Engineer: How does a helix grip a protein surface where exposed strand backbone, which needs hydrogen-bond partners, lies among greasy side chains and charged loops? That is the problem posed by this AsnC family transcriptional regulator from Nocardiopsis ansamitocini.

The target sequence is: MDSADLEILRILQNDARITNRDLAASVGLAPSTCLDRVARLRESGVITGNRLRVNPSALGRPIQAFLSLRVHHSHTMLRSTAEHIRALPETRALYHLAGVDDFLVLVAAADVADLQRLVVDEFTTRPEVTQVQTMLVFEEWEGGPLLPPQEHREAD

The starting design, a two-helix minibinder, is: PSPEERAEIRRQLVEEMDKLLEELARAKENGDDEKAEELKEELEELMAMLNEFYDAEAEKEARRRQ

Here is the predicted structure of the unmutated complex.
Amino acid sequence: MDSADLEILRILQNDARITNRDLAASVGLAPSTCLDRVARLRESGVITGNRLRVNPSALGRPIQAFLSLRVHHSHTMLRSTAEHIRALPETRALYHLAGVDDFLVLVAAADVADLQRLVVDEFTTRPEVTQVQTMLVFEEWEGGPLLPPQEHREAD
Amino acid sequence: PSPEERAEIRRQLVEEMDKLLEELARAKENGDDEKAEELKEELEELMAMLNEFYDAEAEKEARRRQ
Repeated sequence: MDSADLEILRILQNDARITNRDLAASVGLAPSTCLDRVARLRESGVITGNRLRVNPSALGRPIQAFLSLRVHHSHTMLRSTAEHIRALPETRALYHLAGVDDFLVLVAAADVADLQRLVVDEFTTRPEVTQVQTMLVFEEWEGGPLLPPQEHREAD
Repeated sequence: PSPEERAEIRRQLVEEMDKLLEELARAKENGDDEKAEELKEELEELMAMLNEFYDAEAEKEARRRQ
């Protein structure tokens, strides 16, 4: 990935709605060349898509929390548990962590009562779940654009 | 404490946490960092207590299914 590709990535991560003309001008490329570069980044899997960000509070879900789950038993139960969690409307993200069958789930809820309902109804009652820890999210900050490490970048 | 007493404590805990979260939102809006930090610490303590109820429920459910 050369310096033009890096600049394209930086700009698109800050403004995914930029026109190809404006993007090309910003990185010093002809529009057709810029279009080909972006297409290559998408085809290679470097760019995986565009997603709207939403304000959970404005959607009546101002309470965010991480749920740390310990899950016992077979690999089959682990997969069914993950499928169930991903299907919940409260689920924002699901991570399977290194270690003994642990999940970390980011959820959005209306209030603590709703969070408690979710934890009890969907997790503590499942036989495969042996422990649940909840951690309120007090602050959420986004990082800047993600780029390759400096030492892994191609020479221009 | 009896099951009824535990349920009441849990309900009061949830209500208090919701009130503190509203206060935290206001403190952040007003830029009152000292108050916000105090509220976060209090919420952490209450969440730890709530997590104890969650762990007890998971253990009770597991034993019932054996």

Analyst: Structures and outcomes here are all computed, and none has been confirmed by experiment. Each variant is built on the best design so far, the incumbent, and compared with it.

Engineer: Binder Glu44, in the second helix, rests against target Phe138. Is predicted binding gained or reduced with E44R?

Analyst: Neither; it's about unchanged, so the incumbent stays. Arg44 also rests on Phe138, though binder Leu43 loses target Leu136. The contact probably uses the side chain's carbon stem, whatever the charge at its tip.

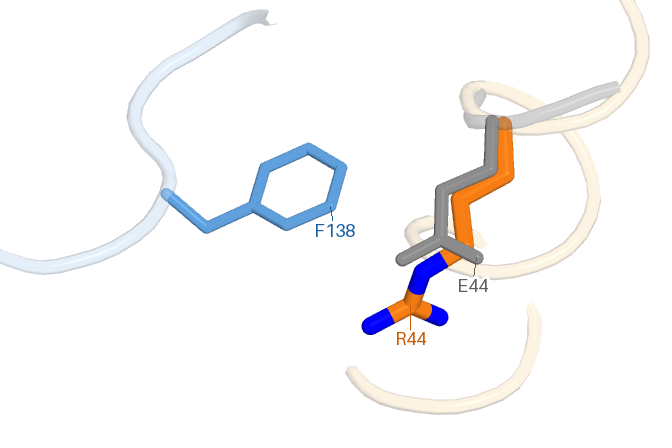
E44R beside target Phe138, with the old side chain gray, the new one orange and target residues blue. Each close-up shows one of several predicted models, with close polar atoms joined by dashes; the text goes by what most predictions agree on, which may be fewer bonds.

Engineer: Binder Leu43 packs against target Leu136 and Phe138. Does L43V reduce predicted binding?

Analyst: Yes, it reduces it, and the binder can no longer be placed reliably. Valine is shorter and less suited to a helix, and either could matter.

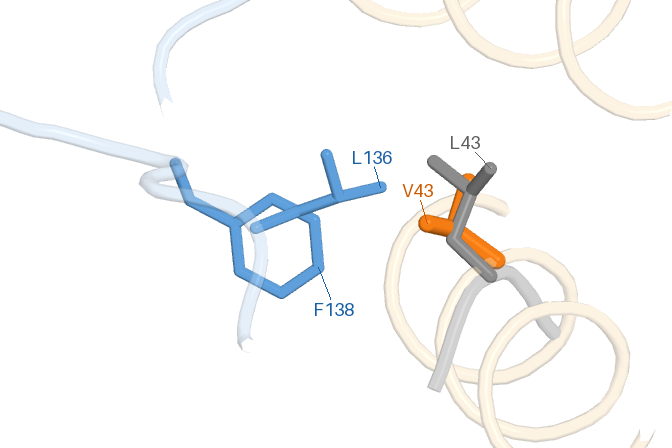
L43V with target Leu136 and Phe138.

Engineer: Further along that helix, binder Met47 touches target Thr134 and Leu136, and binder Asp55 hydrogen-bonds to target Gln133. With M47Q and D55Y, is the binder predicted to become less sticky?

Analyst: No, about equally sticky, and neither mutation is kept. Gln47 hydrogen-bonds to the backbone of target Thr134 and Leu136 and touches Met135. Tyr55 only grazes target Gln131, and binder Leu43 loses Leu136. Gains and losses may cancel.

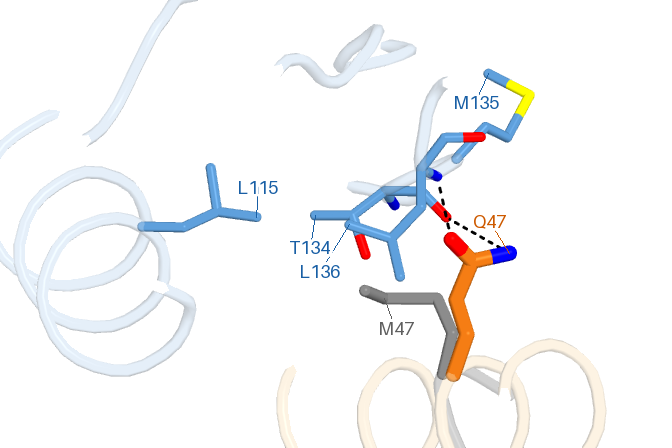
M47Q with target Leu115, Thr134, Met135 and Leu136.

Engineer: Binder Ala58 touches only target Thr124. Does A58I confer improved recognition in the predictions?

Analyst: Yes, recognition improves, and this becomes the incumbent. Ile58 keeps Thr124 and reaches target Thr130, Gln131 and Val132, likely filling space between helix and strand that alanine leaves empty. Binder Glu57 also meets Thr124, while binder Asn51 loses its packing against target Thr134.

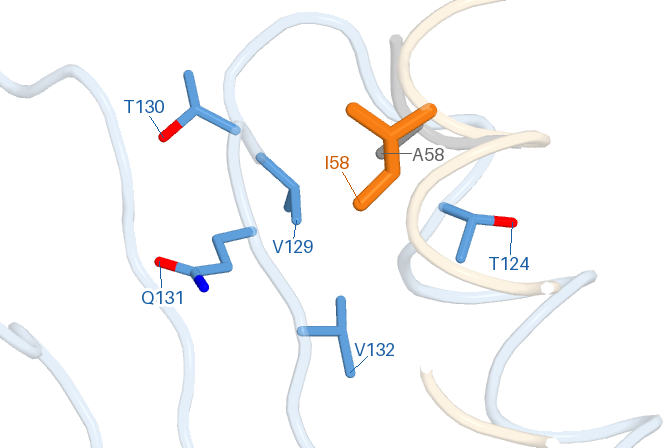
A58I with target Thr124, Val129, Thr130, Gln131 and Val132.

Engineer: Binder Arg10, in the first helix, touches target Gln116. Binder Arg65, near the C-terminus, lies against target Pro127 and hydrogen-bonds to the Thr125 backbone. Is the variant with R10W and R65E a stronger predicted binder?

Analyst: No, it's weaker, and is dropped. Trp10 finds no lasting contact. Glu65 keeps Pro127 but loses the hydrogen bond, presumably because a carboxylate cannot donate one. Either mutation could be responsible.

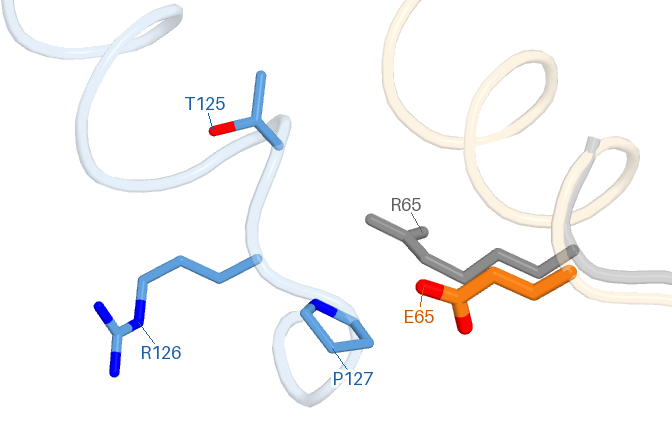
R65E with target Thr125, Arg126 and Pro127.

Engineer: Binder Asn51 touches target Gln133 and hydrogen-bonds to both backbone and side chain of Thr134. Would N51L, with E44D at the contact to target Phe138, be predicted to mature affinity?

Analyst: No, predicted affinity erodes sharply, with no dependable arrangement of the complex. Leucine cannot make those hydrogen bonds, and aspartate has a shorter stem to offer Phe138, but the two effects cannot be separated.

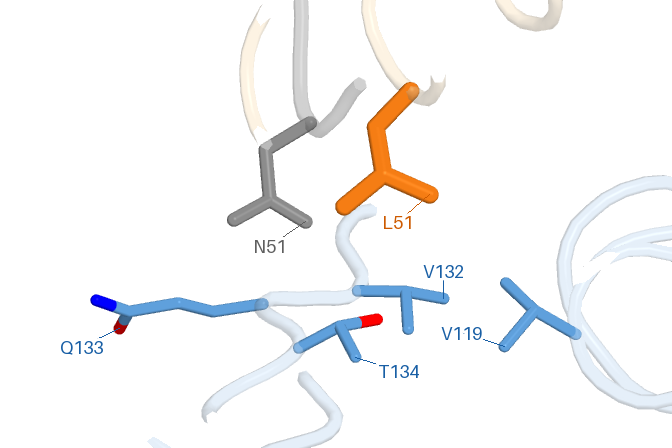
N51L with target Val119, Val132, Gln133 and Thr134.

Engineer: Binder Met47 and Asn51 both meet target Thr134. Is predicted binding gained or reduced with M47L and N51H?

Analyst: Reduced. His51 keeps the backbone hydrogen bond and packs on target Gln133 and Thr134, but the side-chain bond goes. Leu47 misses target Leu136, and binder Tyr54 loses target Gln116 and Thr134. The pair may seat the helix less snugly.

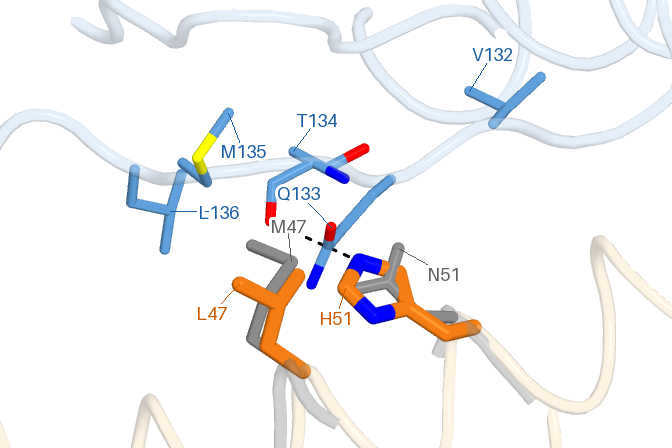
N51H and M47L with target Val132 through Leu136.

Engineer: At those same contacts with the target strand, does M47S with N51H reduce predicted binding?

Analyst: Yes, it reduces it, so Met47 and Asn51 stay. Ser47 scarcely reaches target Thr134, and His51 again bonds only to its backbone. Binder Glu57 gains target Val120, while binder Tyr54 loses target Thr124. Histidine is common to both setbacks, but shortening the methionine could contribute too.

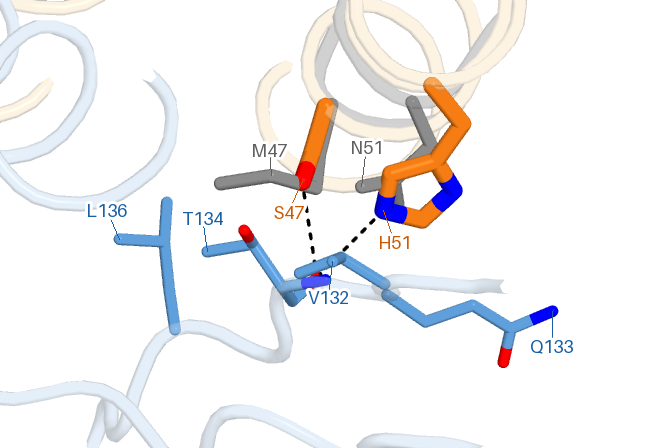
N51H and M47S with target Val132, Gln133, Thr134 and Leu136.

Engineer: Binder Leu21, in the first helix, touches target Ile63, and binder Glu61, in the second, touches target Thr125. With L21V and E61L, is the binder predicted to become less sticky?

Analyst: No, it becomes stickier, and both enter the incumbent. Each keeps its partner, and binder Glu57 loses target Thr124, so the contacts don't explain the gain. Leucine may suit the threonine's methyl group better than a charged residue does, but neither mutation is isolated.

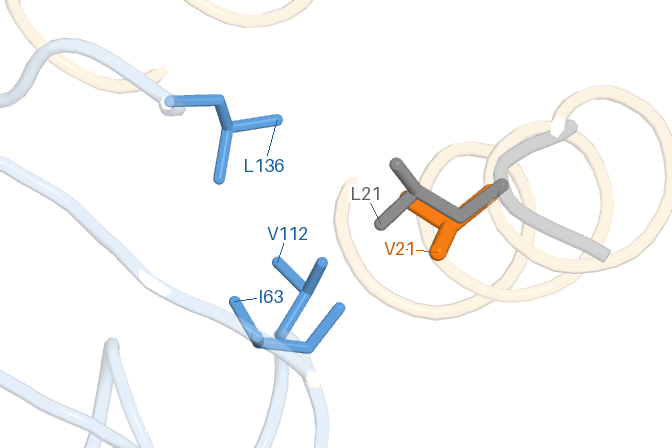
L21V with target Ile63, Val112 and Leu136.

Engineer: Binder Asp18 packs against target Asp111 and Val112, putting like charges close, and hydrogen-bonds to the backbone of Val112 and Ala113. Does D18Q improve predicted recognition?

Analyst: No; recognition is essentially unaffected, and Asp18 stays. Gln18 removes the charge repulsion and keeps the packing and the Val112 bond, but loses the Ala113 bond, plausibly an even trade.

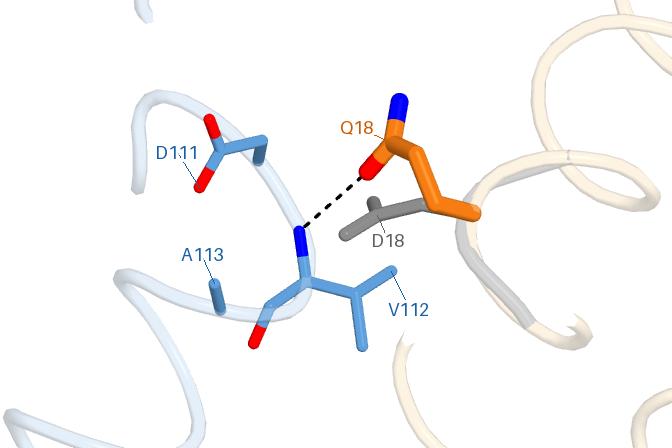
D18Q with target Asp111, Val112 and Ala113.

Engineer: Binder Asp55 now only brushes target Gln131, Val132 and Gln133, while binder Leu61 rests on target Thr125. Is the variant with D55N and L61H a stronger predicted binder?

Analyst: No, it binds about as well and isn't kept. Asn55 hydrogen-bonds to the Val132 backbone, and binder Tyr54 and Ile58 gain target Val132 and Val129, respectively. His61 merely skims target Thr124 and Thr125, which may offset those additions.

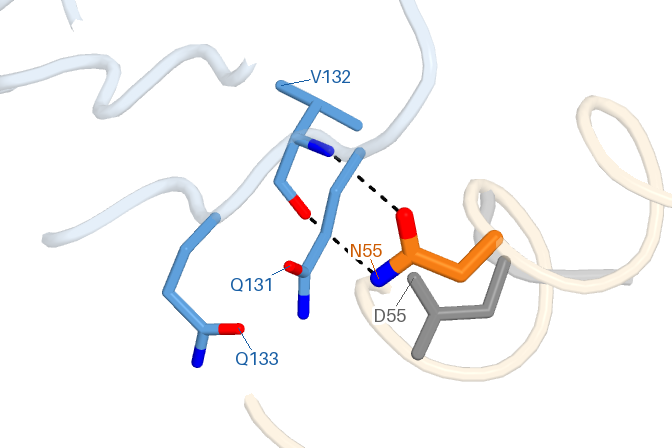
D55N with target Gln131, Val132 and Gln133.

Engineer: Binder Tyr54 spreads across target Gln116, Val119, Val120, Thr124 and Thr134. Would Y54N count as affinity-maturing in the predictions?

Analyst: No, predicted affinity stays flat, so the incumbent holds. Asn54 trades that packing for a hydrogen bond to Gln116. Binder Leu50 also reaches Gln116, and binder Asp55 bonds to target Gln133, while binder Asn51 loses its bond to the Thr134 side chain. The ring appears replaceable despite its broad footprint.

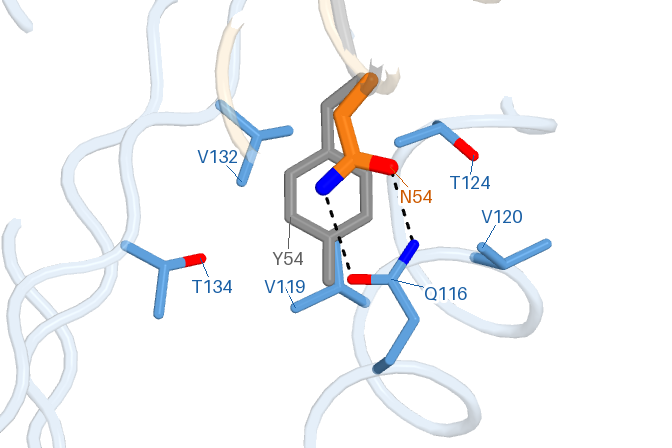
Y54N with target Gln116, Val119, Val120, Thr124, Val132 and Thr134.

Engineer: Binder Glu44 still lies against target Phe138. On this incumbent, is predicted binding gained or reduced with E44R?

Analyst: Neither, again, and Glu44 stays. Arginine keeps the contact, supporting the idea that charge matters little here.

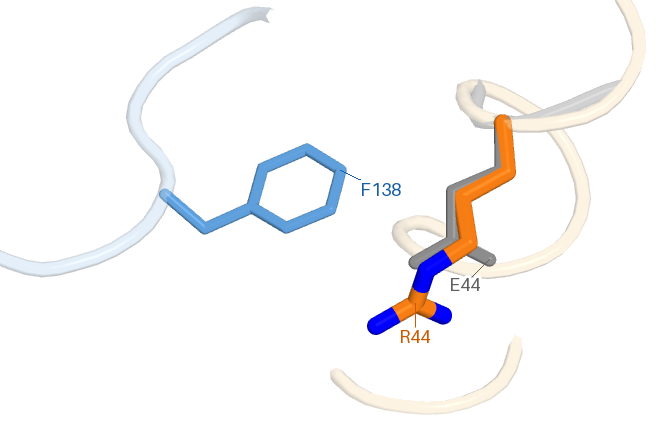
E44R with target Phe138.

Engineer: Binder Asp18 bonds to the backbone of target Val112 and Ala113, and binder Met47 touches target Thr134 and Leu136. Do D18V and M47Y together reduce predicted binding?

Analyst: Yes, severely, leaving no trustworthy placement of the binder. Valine cannot accept those hydrogen bonds, and a rigid ring may not fit where methionine does. Either could account for it.

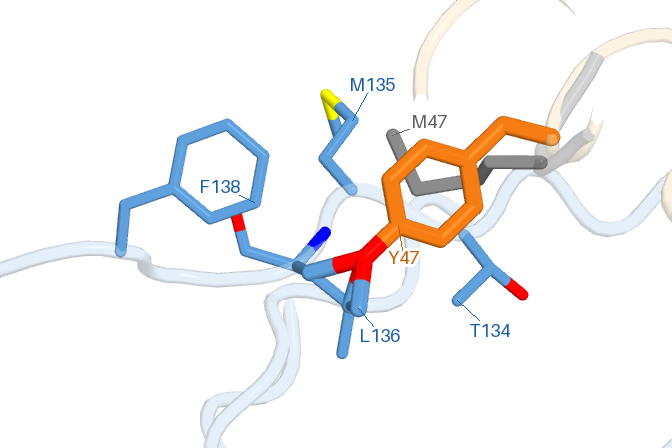
M47Y with target Thr134, Met135, Leu136 and Phe138.

Engineer: Binder Ile58 nestles against target Thr124, Thr130, Gln131 and Val132, and binder Leu61 against target Thr125. With I58Y and L61E, is the binder predicted to become less sticky?

Analyst: Yes, much less sticky. Tyr58 keeps those partners and adds target Val129, but Glu61 has no steady contact and binder Tyr54 loses Thr124. The ring may crowd its neighbors, although the return to glutamate could share the blame.

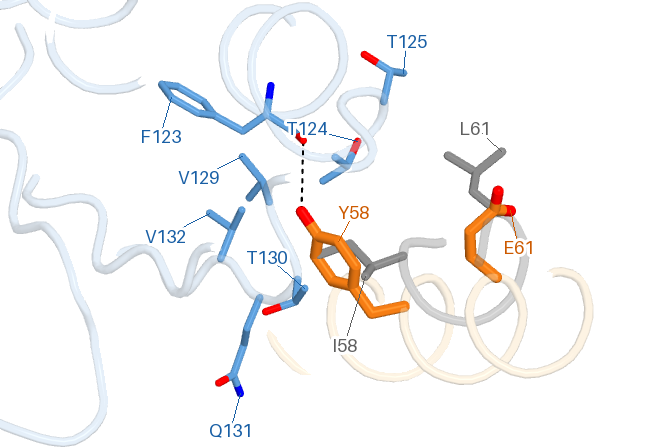
I58Y and L61E with target Phe123 through Thr125 and Val129 through Val132.

Engineer: Binder Tyr54 still covers the patch around target Val119 and Val120, and binder Asp55 only skims the strand at target Val132. Do Y54N and D55N together improve predicted recognition?

Analyst: Yes, recognition improves, and both join the incumbent. Asn54 hydrogen-bonds to target Gln116, which binder Leu50 now touches. Asn55 packs on target Gln131 and bonds to the Val132 backbone. Binder Asn51 exchanges its bond to the target Thr134 side chain for packing. Since Y54N alone is neutral, D55N seems to tip the balance, perhaps because its amide can donate to the backbone, though it may need Asn54 beside it.

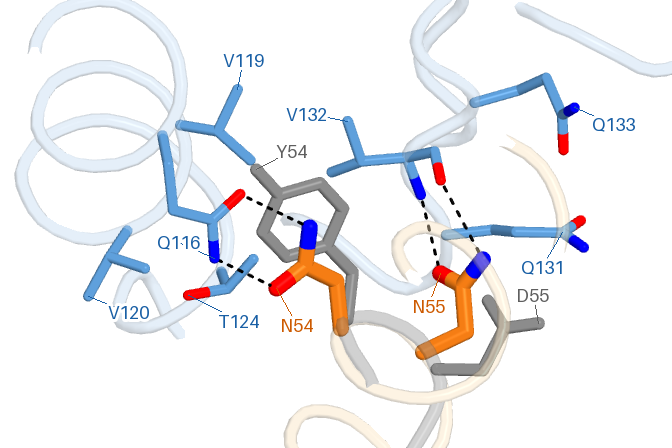
Y54N and D55N with target Gln116, Val119, Val120, Thr124 and Gln131 through Gln133.

Engineer: Binder Asn51 packs on target Gln133 and Thr134 and bonds to the latter's backbone. Is the N51Q variant a stronger predicted binder?

Analyst: No, it's weaker, so Asn51 stays. Gln51 makes the same contacts, which leaves the loss unexplained. Perhaps asparagine's short amide fits this spacing best, consistent with the leucine and histidine variants.

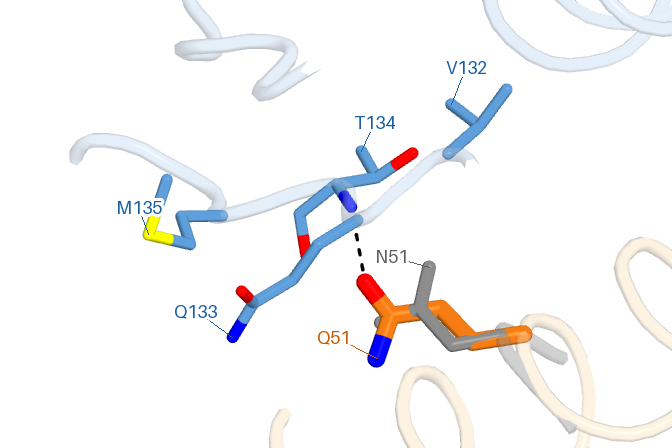
N51Q with target Val132 through Met135.

Engineer: Binder Val21 touches target Ile63, and binder Arg65 holds target Pro127 and the Thr125 backbone. Would V21F with R65F be predicted to mature affinity?

Analyst: No, it erodes predicted affinity, and is dropped. Phe21 keeps Ile63 and adds target Val112, Leu136 and Phe138, but Phe65 has no stable partner and binder Asn55 loses target Gln131. Losing arginine's hydrogen bond may matter, as with R65E, but neither variant isolates it.

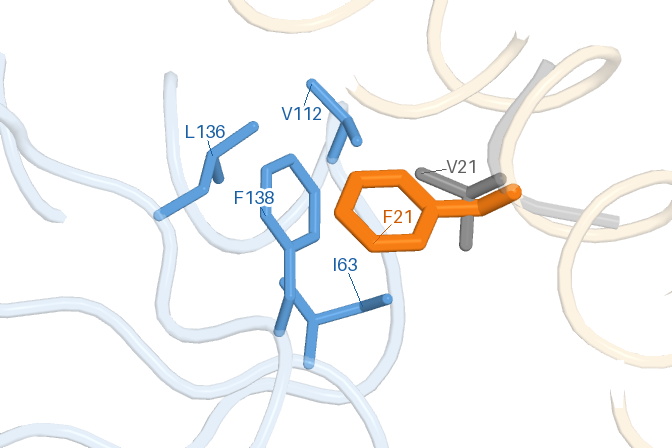
V21F with target Ile63, Val112, Leu136 and Phe138.

Engineer: Which design comes out best overall?

Analyst: The incumbent carrying L21V, Y54N, D55N, A58I and E61L. It is predicted to bind far better than the start, with a confidently modelled interface.

Its sequence is: PSPEERAEIRRQLVEEMDKLVEELARAKENGDDEKAEELKEELEELMAMLNEFNNAEIEKLARRRQ

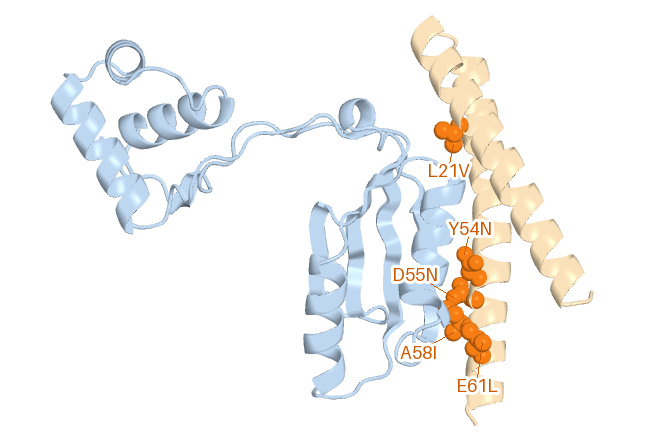
The final complex, with the target pale blue, the binder pale orange and side chains that differ from the start as orange spheres.

Engineer: What does this target want from a binder?

Analyst: The predictions favor short amides along the second helix: binder Asn51 and Asn55 bonding to the target strand's backbone at Thr134 and Val132, with Asn54 facing target Gln116. They favor moderate hydrophobic side chains around these: Ile58 between target Thr124 and Val132, Leu43 at target Phe138, Met47 at target Leu136 and, less certainly, Val21 and Leu61.

The best design also keeps a hydrogen-bond acceptor at binder position 18 and a donor, arginine, at 65. Binder Val14 and Met17 on target Val112, and the salt bridges from binder Lys28 and Lys40 to target Glu139, support the interface but are untested. Position 44 accepts a long side chain of either charge.

The predictions argue against shortening Leu43 to valine or replacing Asn51. They also counsel caution with aromatic rings at binder positions 21, 47, 58 and 65, though each comes with a second mutation. Here, touching more of the target does not reliably mean better predicted binding.